# Nanobody design against the dinitrogenase iron-molybdenum cofactor protein

The target was the dinitrogenase iron-molybdenum cofactor protein from Peptostreptococcaceae.

Target sequence: MKICFPVKEDKGLDSVLYGHFGTAPIFIVCDTETGEFEAVENGHLDPATGKHPEGQCNPVKALNGAVVDVAVVAGIGKGAMMKLGEAGISVYQGNSLLNVKGNLDMIKEGKLILFDINKTCLHHH

Starting nanobody (VHH), numbered sequentially along the chain: QVQLQESGGGLVQPGGSLRLSCAASGSISDFYILGWYRQDPGKGRELVALITSRGRTIYAGSVKGRFTISRDNAKNTVYLEMSSLKPEDTAVYYCNALRYTRSGSAETFWGQGTQVTVSS

Folding the sequences together gives this model.
């Protein structure tokens, strides 16, 4: 399984989650079968501004040709989440208090849940 | 609405094998994450195995090399092949299915569970 983590800086498994998928400068992609990981630069950002085109949500282009099965995110827009789902990529709610390694361990322990754009803090259980 | 029904549990000796099946009442689409979880009495559920719509898998470290998850989308069924069973594999095993709605809400479906008991 290939798991993608949006990050600001490439520190490998010590990388901290970045708060928004679409504008993350880098993705750490981990292979759970081999234990290997790589850094992938965001393929949809304007290198001069660090932003993607306004009104153009293209999360698959952002992955820059990387094969990804699952994304673990601190935050993501509804359009991006739905487009990832259409591409067969499931989106999990990441724990922003943990690095990539901590989030990877939580997936292996079954402690992460799917990202739910409509869920509010009123759902306490 | 997807309903999940597990089968294939039972009593087996240590070193034995079982095949669990999970039949879905509707289509298991390419967007499902499907999995098996297990639970001892008084404990939380723990992950056993996941399979993606593209057939990629993850296993808990305690079962890797002994258990195999698979999916048959034509039969709307998920399998767990268990071999080299140990007493610590004794648990209720639950099938789990995850998808998004068109509105972006997460939907989670659980089966009712099947008991696996490994004892001499």
């Amino acid at each position: 399984m290939k798991i993608c983590f949006p990050v600001k800086e490439d520190k490998g498994l010590d990388s901290v989650l970045y708060g928004h998928f679409g504008t993350a400068p880098i993705f750490i992609v981990c292979d759970t079968e081999t234990g290997e990981f790589e850094a992938v630069e965001n393929g949809h950002l304007d290198p001069a501004t660090g932003k993607h085109p306004e009104g153009q949500c293209n999360p698959v282009k952002a992955l820059n040709g990387a094969v990804v099965d699952v994304a673990v995110v601190a935050g993501i827009g509804k359009g991006a989440m739905m487009k990832l789902g259409e591409a067969g990529i499931s989106v999990y709610q990441g724990n922003s208090l943990l690095n990539v390694k901590g989030n990877l361990d939580m997936i292996k322990e079954g402690k992460l849940i799917l990202f739910d754009i409509n869920k509010t803090c009123l759902h306490h259980h | 609405q997807v309903q999940l029904q597990e089968s294939g549990g039972g009593l087996v000796q240590p070193g034995g094998s079982l095949r669990l099946s999970c039949a879905a009442s509707g289509s298991i689409s390419d967007f499902y994450i499907l999995g098996w979880y297990r639970q001892d009495p008084g404990k939380g559920r723990e992950l056993v195995a996941l399979i993606t719509s593209r057939g990629r898998t993850i296993y808990a470290g305690s079962v890797k090399g002994r258990f195999t998850i698979s999916r048959d989308n034509a039969k709307n069924t998920v399998y767990l092949e268990m071999s080299s069973l140990k007493p610590e594999d004794t648990a209720v095993y639950y099938c789990n299915a995850l998808r998004y709605t068109r509105s972006g809400s997460a939907e989670t479906f659980w089966g009712q569970g099947t008991q696996v008991t490994v004892s001499s």

All structures here were modelled, and every binding outcome is a prediction drawn from those models, not a measurement.

## Round 1: Y32N, T52S, I58V

The binder received Y32N in CDR1, and T52S and I58V in CDR2. Y32 had no stable contact with the target, T52 rested against target M1, and I58 touched target M1, T32 and K108. Predicted binding rose sharply, and this variant became the template for further substitutions.

N32 hydrogen-bonded to the backbone of target G85 and lay against G88. S52 kept the contact with target M1 and added a hydrogen bond to D69, while V58 retained target M1 and T32. The binder also shifted: its framework residue L47 gained a backbone hydrogen bond with target G110, and some CDR3 contacts were lost. The smaller side chains may have let it seat better, but this round did not separate their contributions.

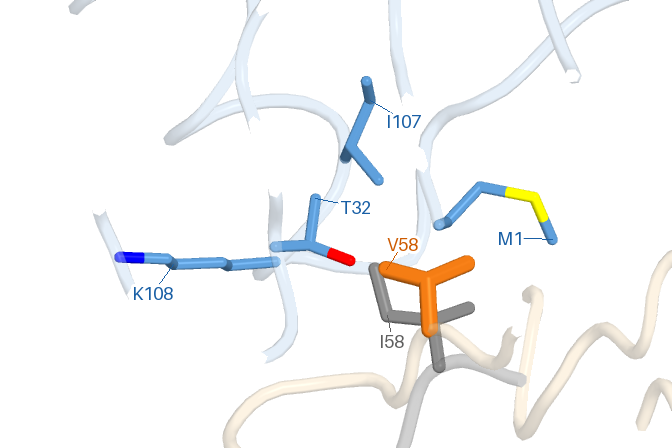
Binder I58V beside target M1, T32, I107 and K108, with the old side chain in gray, the new one in orange and target residues in blue. Each close-up shows one of several predicted models, with close polar atoms joined by dashes; the discussion ignores those that don't recur across predictions.

## Round 2: Y100I

Y100I replaced a CDR3 tyrosine that lay against target M81, G85 and S90 and hydrogen-bonded to the backbone of target V91. Introduced into this binder, it was a large setback for predicted binding, and the template was kept.

The variant could not be placed reliably on the target. Isoleucine is hydrophobic but has neither a flat ring nor a hydroxyl, so it probably could not cover the same surface or replace the hydrogen bond.

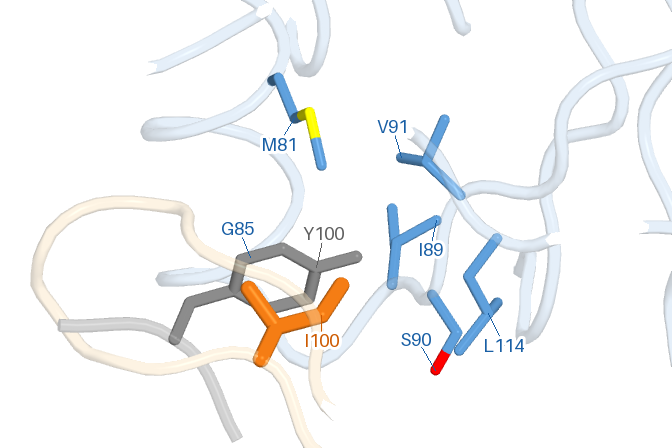
Binder Y100I among target M81, G85, S90 and V91.

## Round 3: R54Y, R56T, S103L

R54Y and R56T in CDR2 were combined with S103L in CDR3. R54 only grazed target D69, whereas R56 formed a salt bridge with it and also touched target K2. S103 brushed target K78 and M82. The variant was modelled as a severely compromised binder and was dropped.

No dependable binding arrangement emerged. Removing both positive charges near the acidic target D69 was a plausible cause, although S103L could also have contributed.

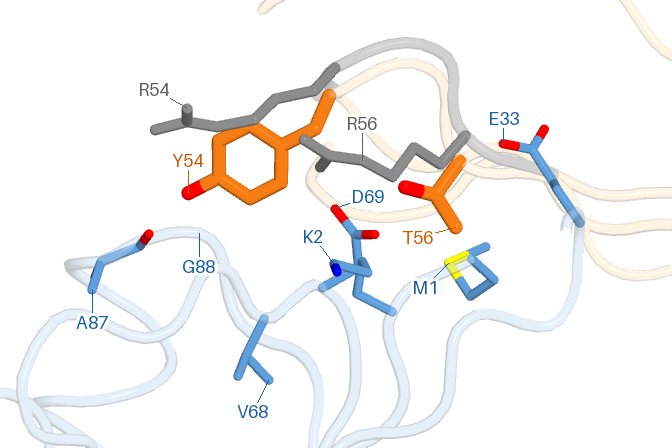
Binder R56T and R54Y, laid onto the template's pose, near target M1, K2, V68 and D69.

## Round 4: L50G

L50G removed a CDR2 side chain in light contact with target M1, Y92 and L112. Predicted binding fell steeply, so the template kept L50.

The model gave no trustworthy placement, and such light contacts did not explain so large a loss. Leucine may have filled space beside these hydrophobic target residues or supported the binder's own CDR2, neither of which a flexible glycine would do well.

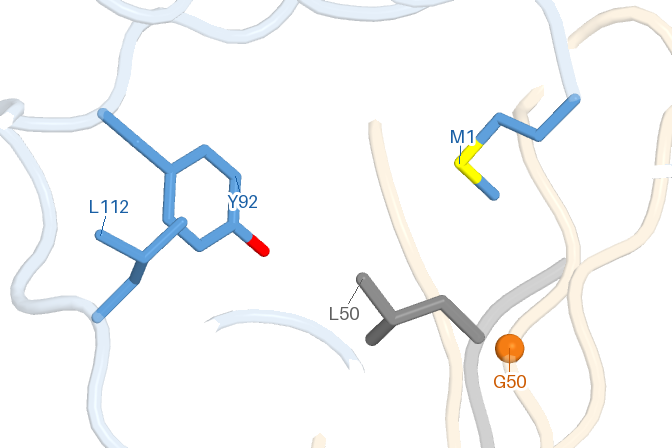
Binder L50G facing target M1, Y92 and L112.

## Round 5: R102K

R102K exchanged one positive side chain for another in CDR3, where the arginine just reached target M82. In this binder, the substitution was an improvement for predicted binding, and it entered the template.

K102 made the same marginal contact with target M82. The contacts offered no explanation for the gain.

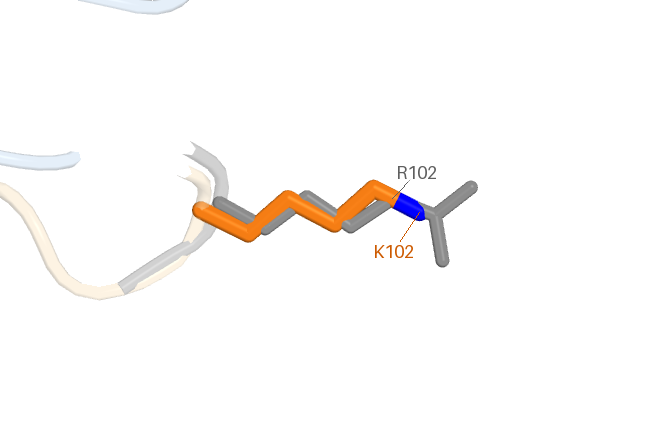
Binder R102K, with no target residue near enough to be drawn.

## Round 6: I33V, L50A, G104A

I33V, L50A and G104A altered each CDR in turn. I33 sat against target M1, L50 lightly touched target M1, Y92 and L112, and G104 skimmed target M81 and M82. The variant behaved as a much poorer binder in the prediction and was not carried forward.

Its position on the target was uncertain. Shortening L50 was a likely contributor, given round 4, but the other substitutions could not be cleared.

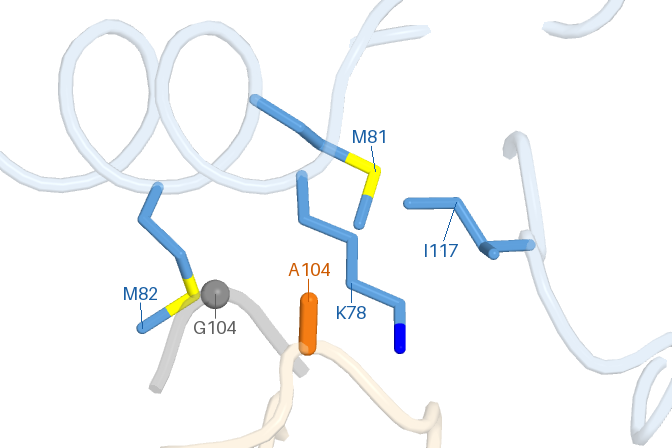
Binder G104A near target K78, M81, M82 and I117.

## Round 7: T57W, V58I, L98F

T57W and V58I enlarged side chains in CDR2, and L98F did so in CDR3. T57 hydrogen-bonded through its backbone to target M1, T32 and E33, and through its side chain to E33. V58 touched target M1 and T32, and L98 leaned on target L114. Predicted binding went far down, leaving the template unchanged.

The complex could not be modelled with confidence. The added bulk may have crowded the interface, though no single substitution could be blamed.

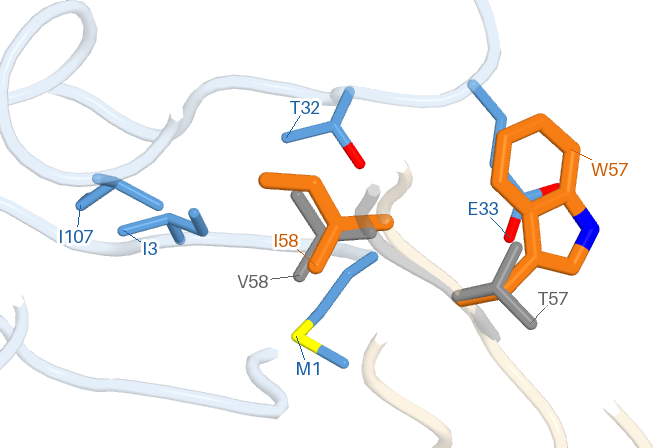
Binder T57W and V58I beside target M1, T32, E33 and I107.

## Round 8: Y100I

Y100I was tried again, now on the template carrying K102. The tyrosine still contacted target M81, G85 and S90 and hydrogen-bonded to the V91 backbone. Here the substitution was a major setback for computed binding, and Y100 stayed.

As in round 2, no reliable placement was found. The repeat supported the inference that this site depended on the ring, the hydroxyl or both.

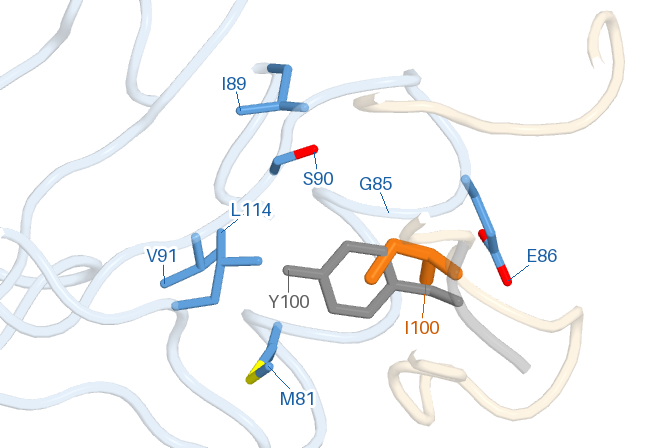
Binder Y100I with target M81, G85, S90, V91 and L114.

## Round 9: I33S

I33S put a small polar residue in CDR1, where isoleucine had rested on target M1. The variant was predicted to be an improved binder and became the template.

S33 formed a hydrogen bond with target Y92. Binder N32 gained contacts with target I89 and S90, and binder L50 settled against target M1, while binder T57 lost its hydrogen bonds to target T32 and E33. A hydroxyl suited to the polar tip of target Y92, along with closer packing nearby, probably outweighed those losses.

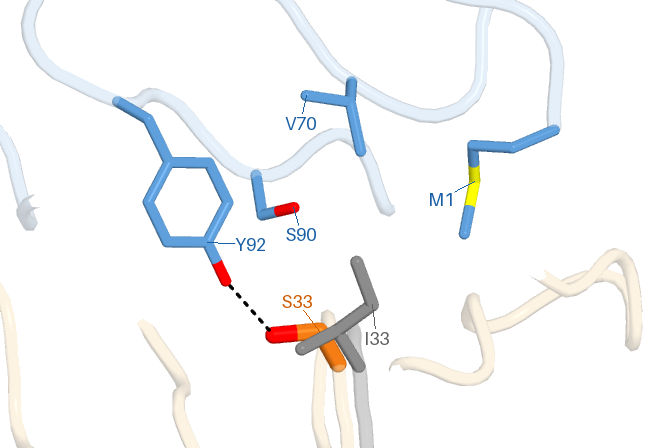
Binder I33S among target M1, V70, S90 and Y92.

## Round 10: L50F, R54V, R56Y

L50F, R54V and R56Y all fell in CDR2. L50 lay against target M1 and Y92, and R54 hydrogen-bonded to the backbone of target V68. R56 touched target M1 and K2 and formed the salt bridge with D69. Predicted binding dropped sharply, and the substitutions were discarded.

The model did not settle on a binding mode. As in round 3, loss of the arginines and their salt bridge was a reasonable suspect, but the rigid phenylalanine might also have fitted poorly.

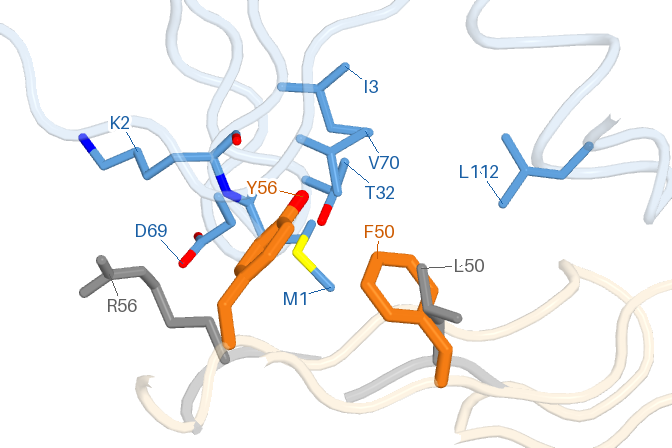
Binder R56Y and L50F, overlaid on the template's pose, near target M1, K2, D69 and L112.

## Round 11: L98Q

L98Q placed a polar amide in CDR3, where leucine had contacted target L114. Introduced into the template, it was a large setback for predicted binding and was not kept.

Q98 still touched target L114, but the binder shifted. Its N32 lost contacts with target G85, G88 and I89, while new contacts formed elsewhere, including binder L47 with target K108 and binder Y100 with target L114. Glutamine was probably a poor replacement in a hydrophobic leucine pairing that helped orient the binder.

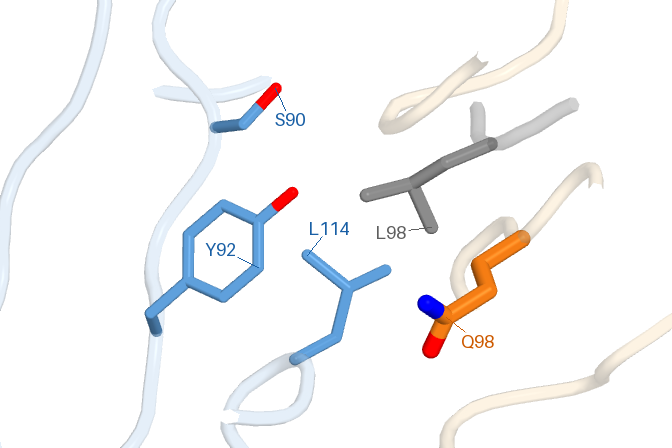
Binder L98Q beside target S90, Y92 and L114.

## Round 12: S52T

S52T restored the starting residue at a CDR2 position where serine touched target M1 and hydrogen-bonded to target D69. The variant was computed to be a far weaker binder, so S52 remained.

T52 kept target M1 but lost D69. Binder N32 also lost its packing against target I89 and S90, and binder S53 its hydrogen bond to the target G88 backbone. Threonine has a hydroxyl too, so its extra methyl group probably prevented the geometry needed to reach target D69. This reversal suggested that T52S had contributed to the gain in round 1.

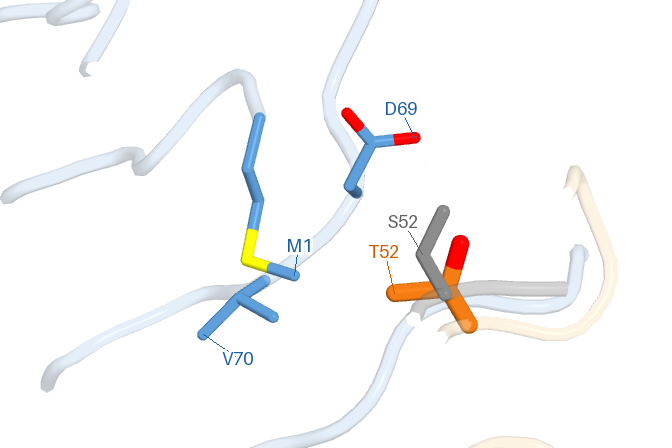
Binder S52T next to target M1, D69 and V70.

## Round 13: N32S

N32S shortened a CDR1 residue that hydrogen-bonded to the backbones of target G85 and I89 and lay along G88, I89 and S90. Predicted binding stayed about level, and the template kept N32.

S32 retained only the contact with target S90. The asparagine's hydrogen bonds apparently added little overall, perhaps because they merely replaced bonds to water.

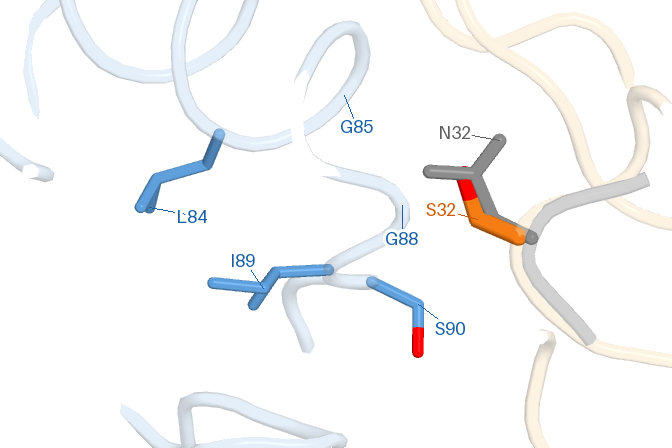
Binder N32S alongside target G85, G88, I89 and S90.

## Round 14: S33T, L50M, S105K

S33T, L50M and S105K were made together. S33 hydrogen-bonded to target Y92, L50 contacted target M1 and Y92, and S105 in CDR3 grazed target I117. The combination was a neutral change for predicted binding and was not adopted.

T33 hydrogen-bonded to target S90 and Y92, M50 touched target M1, Y92 and L112, and K105 had no persistent contact. Binder T57 regained its bonds to target T32 and E33, while binder N32 and S53 lost the same contacts as in round 12. Methionine, flexible and close to leucine in size, appeared to be an acceptable hydrophobic filler, although opposing effects could have cancelled.

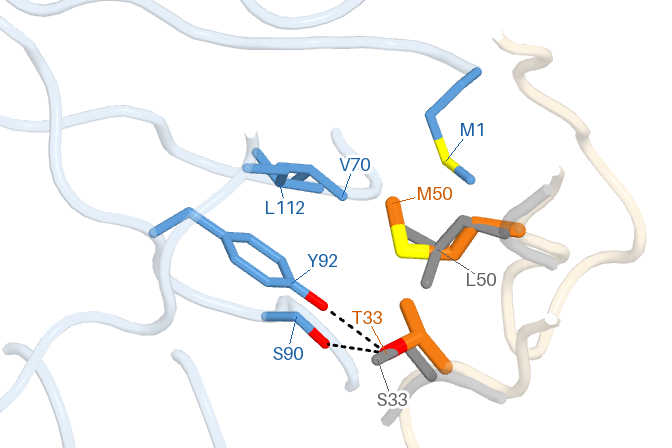
Binder L50M and S33T facing target M1, S90, Y92 and L112.

## Round 15: S53L, R54Y, Y100Q

S53L and R54Y in CDR2 accompanied Y100Q in CDR3. The old residues hydrogen-bonded to the target backbone at G88, V68 and V91, respectively, and Y100 also covered target M81, G85 and S90. The variant was predicted to be a heavily compromised binder, and the template stood.

It could not be positioned with any certainty. Loss of Y100 might have been enough, given rounds 2 and 8, but the CDR2 substitutions were not tested separately.

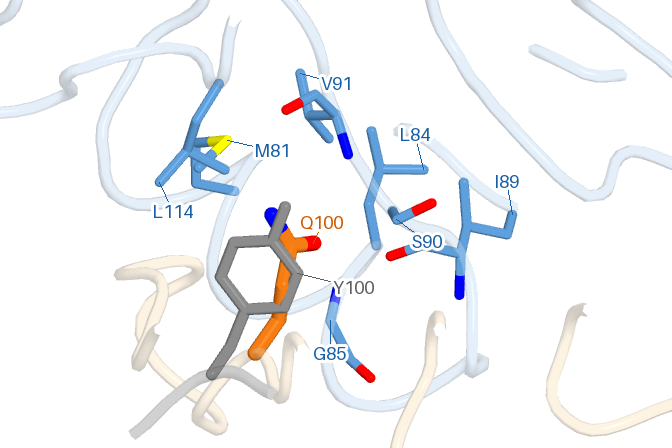
Binder Y100Q, superimposed on the template's pose, among target M81, G85, S90 and V91.

## Round 16: S33T

S33T alone added a methyl group to the CDR1 residue that hydrogen-bonded to target Y92. Predicted binding showed no clear movement, and S33 was retained.

T33 bonded to both target S90 and Y92, and binder T57 gained a bond to target E33. Binder N32 and S53 again lost the contacts that had disappeared in round 12. Those losses were tolerated here, which pointed to the missing bond with target D69 as the likelier cause of that earlier setback.

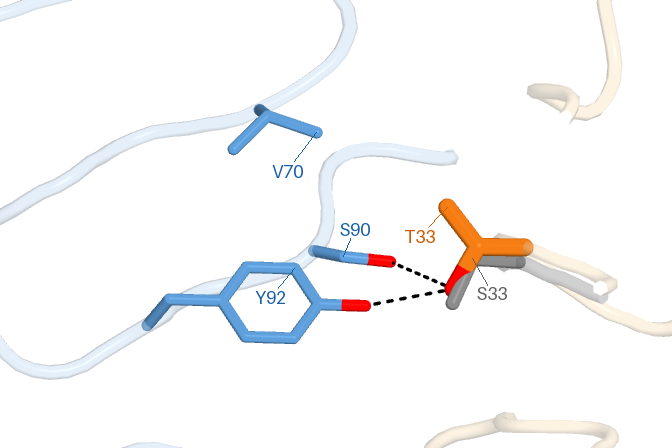
Binder S33T beside target V70, S90 and Y92.

## The best design and what the predictions favor

The best design was the template from round 9, carrying Y32N, I33S, T52S, I58V and R102K. It was predicted to bind far better than the starting nanobody, and its interface was modelled with confidence.

Final sequence: QVQLQESGGGLVQPGGSLRLSCAASGSISDFNSLGWYRQDPGKGRELVALISSRGRTVYAGSVKGRFTISRDNAKNTVYLEMSSLKPEDTAVYYCNALRYTKSGSAETFWGQGTQVTVSS

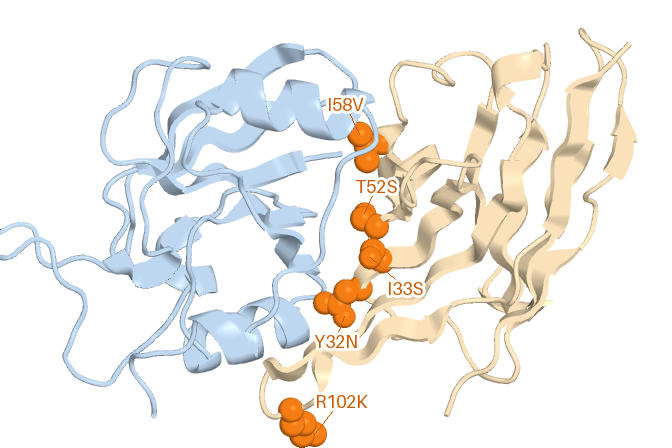
The whole final complex, with the target in pale blue, the binder in pale orange and side chains that differ from the start as orange spheres.

In the binder's CDR3, the predictions favor tyrosine at 100, lying over target M81, G85 and S90 and bonding to the V91 backbone, and hydrophobic leucine at 98 against target L114. In CDR2, they favor serine at 52 to reach target D69, and a medium-sized hydrophobic residue at 50, leucine or possibly methionine, against target M1 and Y92. Binder R56 and its salt bridge to target D69 also appear worth keeping, though this residue was only changed alongside others.

In CDR1, a small hydroxyl-bearing residue at 33, serine or threonine, suits target Y92, while position 32 accepts asparagine or serine. Lysine is favored over arginine at binder position 102 for no evident structural reason.

The predictions argue against isoleucine at binder position 100, glutamine at 98, glycine at 50 and even one added methyl group at 52. With less certainty about the residue responsible, they also disfavor replacing both R54 and R56, or enlarging positions 57, 58 and 98 together.